Fitting a helical minibinder to a greasy, basic-edged helical surface

The target was an L-2-amino-thiazoline-4-carboxylic acid hydrolase-like protein from Actinomycetes, possibly one domain of a longer chain. The binder was an 82-residue minibinder that met it mainly through two helices, called helix 1 and helix 2 here.

Target sequence: MDEPARHNVRMTLALLAAYQLLGSLDLVRAAFTEPLAEMVRDATTAMLDYAEDPYQAMVDLAKAREEHFFGAGFTFEHAVDDGTRFHQDVHRCLYHEVLAGNGSPELAPVMCAFDGNWIEAIDPDRHGFRFDRATTIGTGGPVCPFHFNRVTASATPAG

Starting binder sequence: VEKYKIIRFFIKILKEEVDDASPSDASFFSILVMAAILKFIIDRIDDFEDDEDEEDKEERDELIEKVDELIDKILDKLLDRV

Predicted starting complex, target first:
């Protein structure tokens, strides 16, 4: 188990312990997502507002996170990466595997909900790209499709 | 007493994470998340007031102190990150 996977397992087990203590998915979701919400949103906003190319900054971060944040417990596919669209599909999710293996797969959507904190920071009008994730493994989908797409400027050269 | 066993376990697992920390994004993220969850839980521990005897109140105060000490340790680790 590589170093990122070790830390991710410990964090996931801590979430499980919080669930056992609080007895409520709503409370665990609040405990997991709310305390860092402002910090994550503000840090992401700052990165995107001051980047020369906010789309490229986000894509570079997403790629770096595969090795340095997620590690070997996650399996990624770059289904599209053509300079205007980056589609990072997650095929194996360590969080879901650990929670389901410990009898609490209903907690996996709580892990997915944390992403709302940085997703909310993306403003397509200001930053020139959108993020879409229609499903996640934690919510019963076959993959987690982290899809980043530049907002098209196809109407600009009208004339 | 028994109701605080899970909190003590959580403190233990977080201390192991802090002691084992590296300059990786995964280690810092997991530390921050676990510390935030622990702080959220401990802030709600005051909702036990109708159940408390002196032993429970002493244990609660001890846990609050341990959490504060751990937060200080985590902040020290964050200041050392390059």
């Amino acid at each position: 188990m590589d170093e990122p996977a070790r830390h991710n397992v410990r964090m996931t087990l801590a979430l499980l312990a919080a669930y056992q203590l609080l007895g409520s998915l709503d409370l665990v979701r609040a405990a997991f997502t709310e305390p860092l919400a402002e910090m994550v949103r503000d840090a992401t906003t700052a990165m995107l507002d001051y980047a020369e190319d906010p789309y490229q900054a986000m894509v570079d971060l997403a790629k770096a996170r595969e090795e340095h944040f997620f590690g070997a417990g996650f399996t990624f596919e770059h289904a599209v990466d053509d300079g205007t669209r980056f589609h990072q599909d997650v095929h194996r999710c360590l969080y879901h595997e650990v929670l389901a293996g410990n009898g609490s797969p209903e907690l996996a959507p709580v892990m997915c909900a944390f992403d709302g904190n940085w997703i909310e920071a993306i403003d397509p009008d200001r930053h020139g790209f959108r993020f879409d994730r229609a499903t996640t493994i934690g919510t019963g989908g076959p993959v987690c499709p982290f899809h980043f797409n530049r907002v098209t400027a196809s109407a600009t050269p009208a004339g | 007493v028994e109701k605080y066993k899970i909190i003590r376990f959580f403190i233990k697992i977080l201390k192991e994470e802090v002691d084992d920390a590296s300059p990786s994004d995964a280690s810092f993220f997991s530390i921050l998340v676990m510390a935030a969850i622990l702080k959220f839980i401990i802030d709600r521990i005051d909702d036990f007031e109708d159940d408390e005897d002196e032993e429970d109140k002493e244990e609660r105060d001890e846990l609050i102190e341990k959490v504060d000490e751990l937060i200080d340790k985590i902040l020290d680790k964050l200041l050392d990150r390059v």

The site posed two chemical problems at once. Its middle was greasy, with M11, A14, A17, A18, L21, L22, A31 and F32 lying on target helices. Around that strip sat polar and basic residues: R6, H7 and R10 in one patch, R65 and H68 in another. A binder had to bury apolar side chains against the first kind of surface and answer the charge of the second. Both the structures and the binding effects described here were computed by models, not measured in a laboratory. Each variant was compared with the parent, meaning the best design up to that point.

The first variant carried M34E. In the parent, M34 on the binder's helix 2 packed against the target's M11 and A14. M34E was likely a setback, and the predicted loss was large. The model did not settle on a reliable placement for the variant, so its new contacts are unknown. A plausible reason is that glutamate brought a negative charge to a spot lined by apolar side chains. The parent was kept.

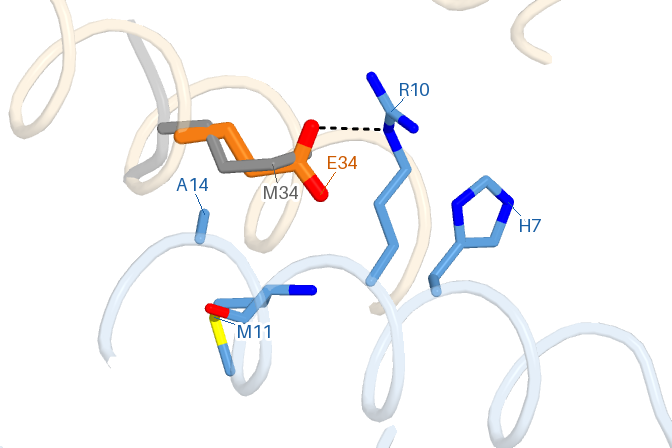
M34E on the binder, with the old side chain in gray, the new one in orange and target residues H7, R10, M11 and A14 in blue. These views use one predicted model apiece and draw its polar contacts as dashes; only those that persist from model to model count as bonds in the text.

Next came V33L, one position earlier on helix 2. V33 packed against the target's M11 and F32. For this binder, V33L was predicted to hinder binding, again by a wide margin, and the parent stayed. With no dependable pose to inspect, the contacts could not explain the result. Leucine is as greasy as valine but larger, so a lack of spare room is one possibility.

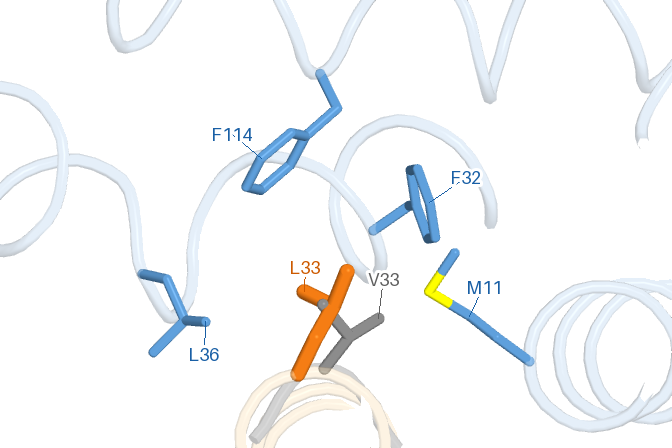
V33L on the binder, near target residues M11, F32, L36 and F114.

The next substitution, I41V, lay further along helix 2, where I41 packed against the target's A18, L21 and L22. When I41V was introduced, the modelled complex was weaker, a plain loss rather than a drastic one, and the parent was unchanged. The variant's pose was too uncertain to read. Valine is slightly smaller than isoleucine, so it may have covered less of this greasy surface.

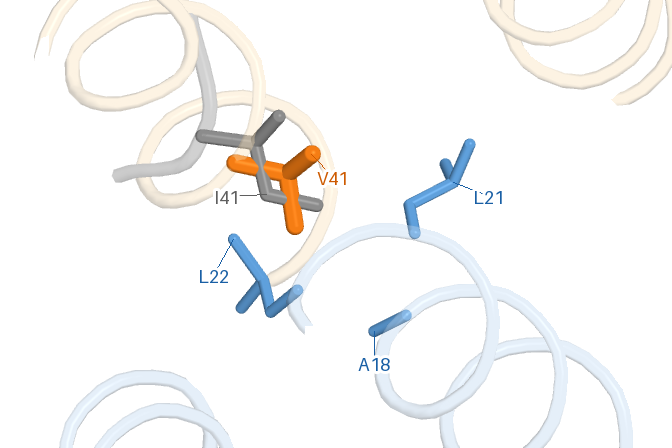
I41V on the binder, near target residues A18, L21 and L22.

A26F tested a much bigger side chain near the start of helix 2. A26 packed against the target's P4 and F69, and its backbone hydrogen-bonded to the backbone of H68. It seems that A26F, when placed in the parent, was strongly unfavorable to predicted binding, so the parent stood. No trustworthy pose emerged. The likely difficulty was bulk: a phenyl ring needs far more space than alanine's single methyl group.

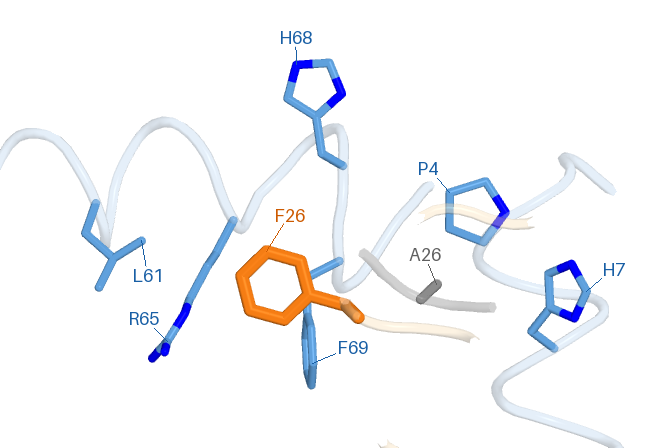
A26F on the binder, laid onto the earlier design's pose near target residues P4, H7, L61, R65, H68 and F69.

E17D moved attention to helix 1 and the basic patch. E17 formed a salt bridge with the target's R10 and a hydrogen bond to H7, and packed against both. E17D was likely a setback, with a plain predicted loss, and was not carried forward. The new contacts could not be read with confidence. Aspartate keeps the negative charge on a shorter side chain, so it may have reached these partners less well.

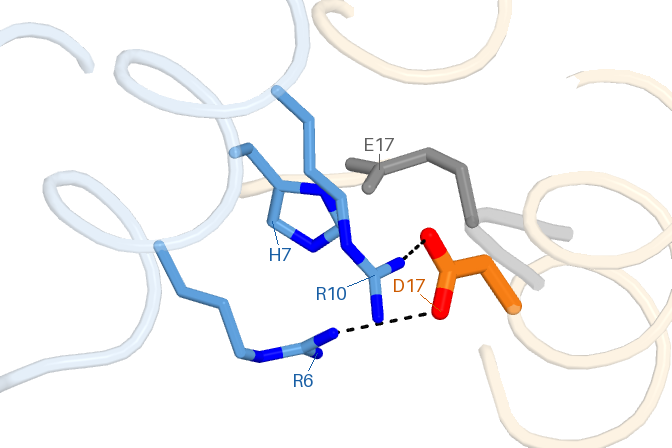
E17D on the binder, near target residues R6, H7 and R10.

D25E made the opposite exchange at the start of helix 2, lengthening an acid. D25 packed against the target's F69 and made no salt bridge. For this binder, D25E was predicted to help binding, and by a large margin, so it became the new parent. E25 kept the packing on F69 and added both packing and a salt bridge with R65. The longer acid probably reached a basic partner that aspartate had not. Elsewhere, I13 gained packing on L13, while F40 exchanged A30 for L22.

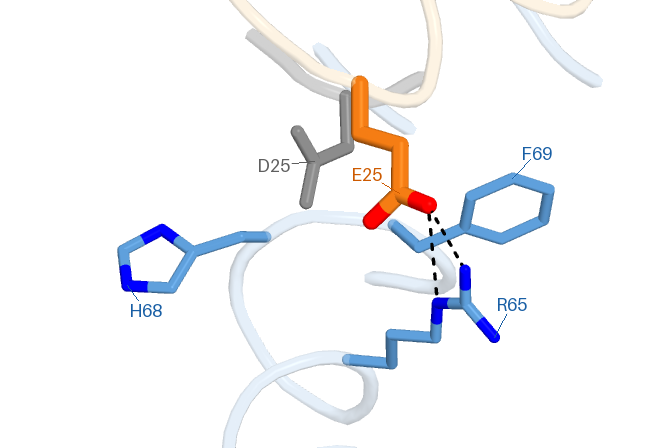
D25E on the binder, near target residues R65, H68 and F69.

E17I returned to helix 1, now in the parent carrying E25. E17 still paired with the target's R10 and hydrogen-bonded to H7. When E17I was introduced, the modelled complex was much weaker, and the parent was retained. I17 still packed against R10, but the salt bridge and the hydrogen bond to H7 were gone. An apolar side chain could not answer the arginine's charge, which probably mattered more than the packing that remained.

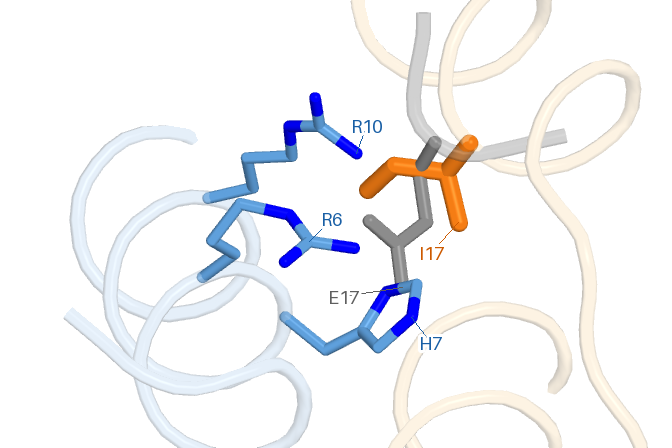
E17I on the binder, near target residues R6, H7 and R10.

F40H placed a more polar ring on helix 2, where F40 packed against the target's L22 and A31. It seems that F40H, when placed in the parent, was inconsequential for predicted binding, and the parent was left as it was. H40 kept A31 but lost L22. The S30 side chain gained a hydrogen bond to the backbone of H7 yet lost its packing on M11. These gains and losses may have roughly offset one another.

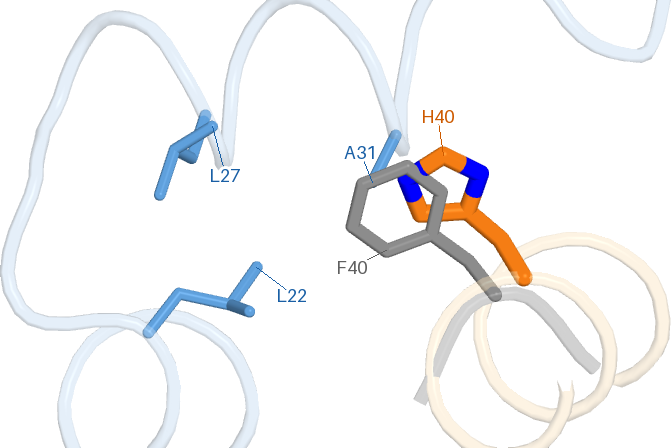
F40H on the binder, near target residues L22, L27 and A31.

E17R reversed the charge at position 17, where the parent's glutamate held its salt bridge with the target's R10 and its hydrogen bond to H7. E17R was likely a setback, and a severe one by prediction, so the parent did not change. The model gave no reliable pose. The probable reason is simple: a positive side chain beside R6 and R10 would meet repulsion where glutamate had found attraction.

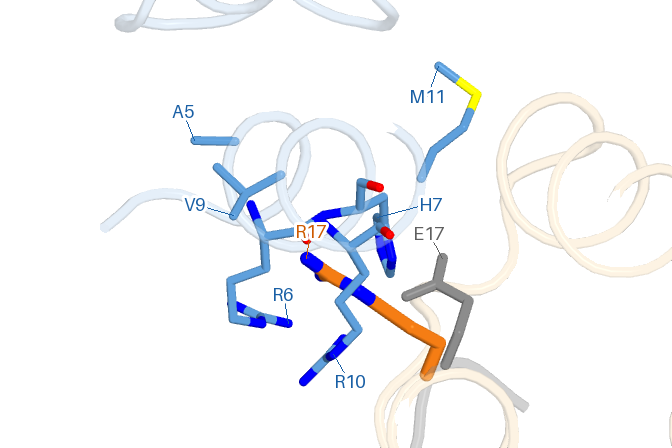
E17R on the binder, laid onto the earlier design's pose near target residues A5, R6, H7, V9, R10 and M11.

S24T was a small change in the loop between the helices. S24 was only marginally in touch with the target's E3, H7 and H68. For this binder, S24T was predicted to be binding-neutral, and the parent was kept. T24 remained at the margin, close to E3 and H7 only. Both residues carry a hydroxyl, and one extra methyl group probably had little to act on where contact was so slight.

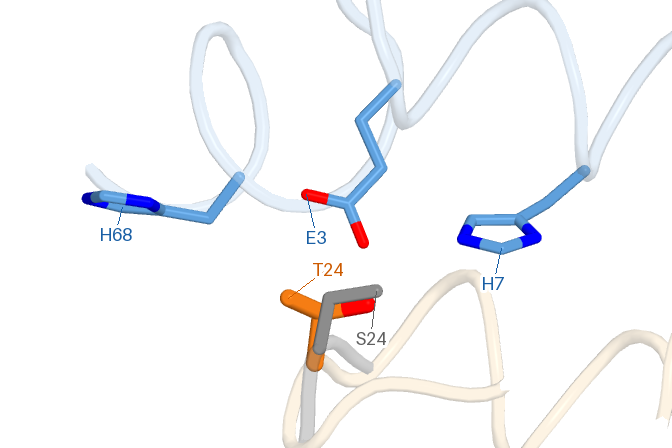
S24T on the binder, near target residues E3, H7 and H68.

F9Y added a hydroxyl to an aromatic ring on helix 1. F9 packed against the target's A17. When F9Y was introduced, the modelled complex was no different in predicted strength, and the parent carried on. Y9 still packed against A17, and I13 picked up packing on A14. Tyrosine keeps the aromatic ring, which may be why the exchange was tolerated.

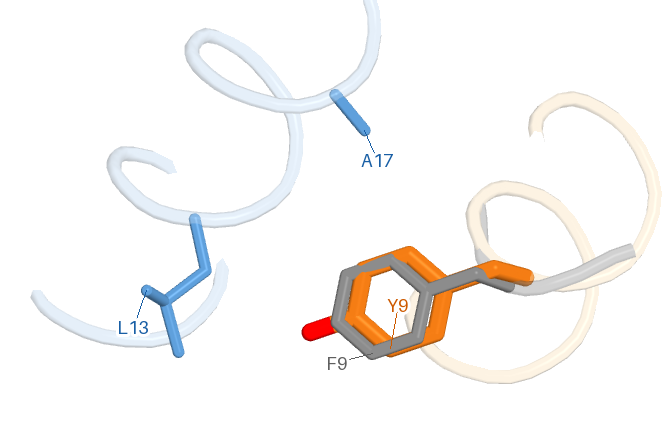
F9Y on the binder, near target residues L13 and A17.

E25R reversed the charge at position 25, where E25 packed against the target's R65 and F69 and formed a salt bridge with R65. It seems that E25R, when placed in the parent, was unfavorable to predicted binding, a plain loss, so E25 was kept. R25 sat only loosely near L61, H68 and F69. Two arginines repel, which probably explains the lost pairing with R65. New hydrogen bonds from S24 to E3 and from S30 to the backbone of H7 did not make up the difference.

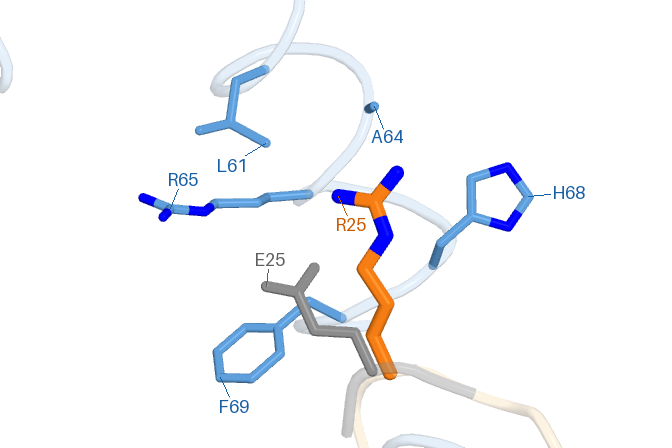
E25R on the binder, near target residues L61, A64, R65, H68 and F69.

F28T replaced a large greasy residue on helix 2 with a small polar one. F28 had no lasting contact with the target. F28T was likely an improvement, plain in size, and the variant became the new parent. T28 did not touch the target either. S30 gained a hydrogen bond to the backbone of H7, but the same bond had appeared in F40H and E25R without a predicted benefit. The contacts therefore leave this gain unexplained.

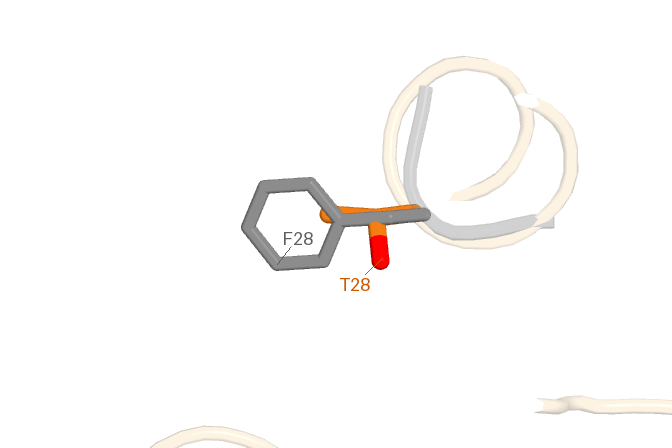
F28T on the binder, with no target residue close enough to be drawn.

I41V was then tried again, this time in the parent carrying E25 and T28. I41 packed against the target's A18 and L21. For this binder, I41V was predicted to hinder binding, now by a large margin, and the parent held. V41 itself touched A18, L21 and L22, so its own contacts do not account for the loss. Packing was lost elsewhere, between F9 and A17, I13 and L13, and D20 and R10. The smaller side chain may have disturbed the wider fit.

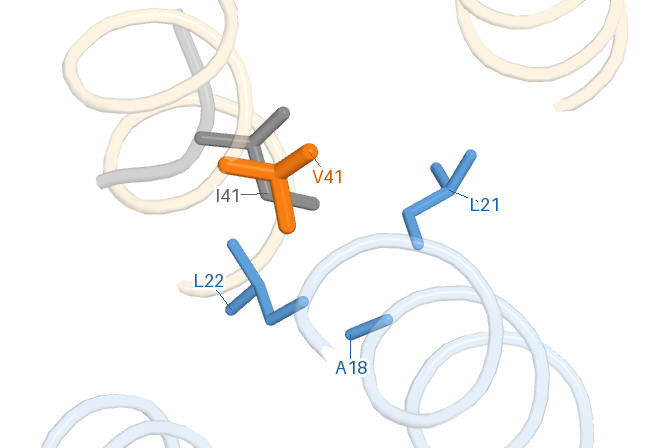
I41V on the binder in the later parent, near target residues A18, L21 and L22.

F10G removed an entire side chain from helix 1. F10 packed against the target's A14. When F10G was introduced, the modelled complex was much weaker, and the parent remained in place. G10 had no steady contact with the target. I6 lost L21, I13 lost R10 and I37 lost A31, while I37 gained L15 and F48 gained L22. The likeliest reason is the loss of a large apolar surface from the greasy strip.

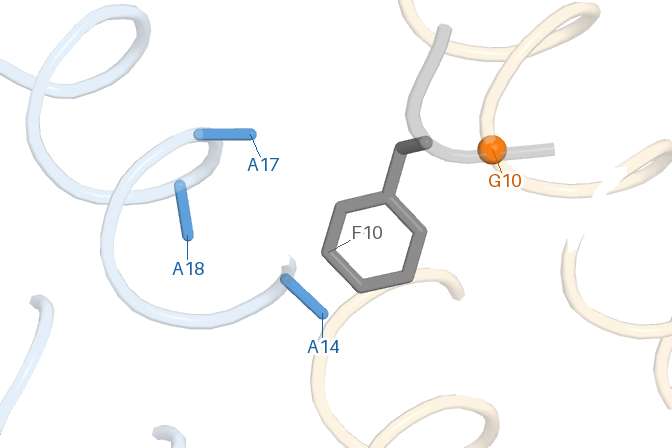
F10G on the binder, near target residues A14, A17 and A18.

The best design overall was the starting binder with D25E + F28T, predicted to bind far better than the start.

Final binder sequence: VEKYKIIRFFIKILKEEVDDASPSEASTFSILVMAAILKFIIDRIDDFEDDEDEEDKEERDELIEKVDELIDKILDKLLDRV

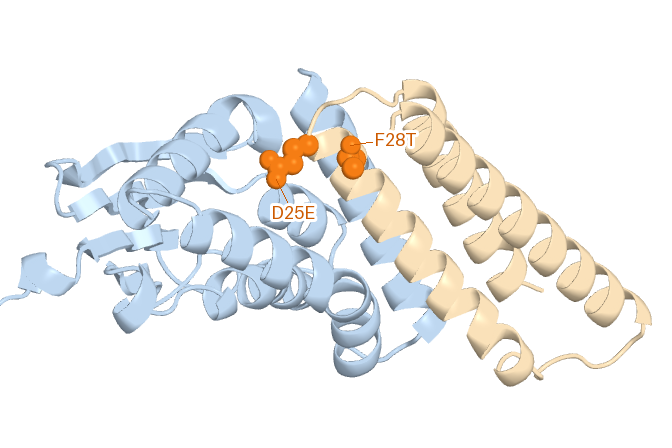
The whole final complex, with the target in pale blue, the binder in pale orange and the changed side chains at positions 25 and 28 as orange spheres.

For this target, the predictions favor a binder that is greasy in the middle and acidic at the edges. On helix 2, they favor M34 and V33 against M11 and its neighbors, and I41 against A18 and L21. On helix 1, they favor a large apolar side chain at position 10. An aromatic ring suits position 9, and position 40 tolerates phenylalanine or histidine.

The basic residues want acids of the right length. Glutamate was preferred at position 17, facing H7 and R10, over aspartate, isoleucine and arginine. Glutamate was also preferred at position 25, where it can pair with R65. Position 26 favors a small residue, and position 24 accepts serine or threonine. Threonine was preferred to phenylalanine at position 28, for reasons the contacts do not show.

The predictions advise against a charge in the greasy center, positive side chains facing the target's arginines, and a bulky ring at position 26. They also caution that similar residues are not always interchangeable: V33L and I41V both looked costly, though neither changed the polarity.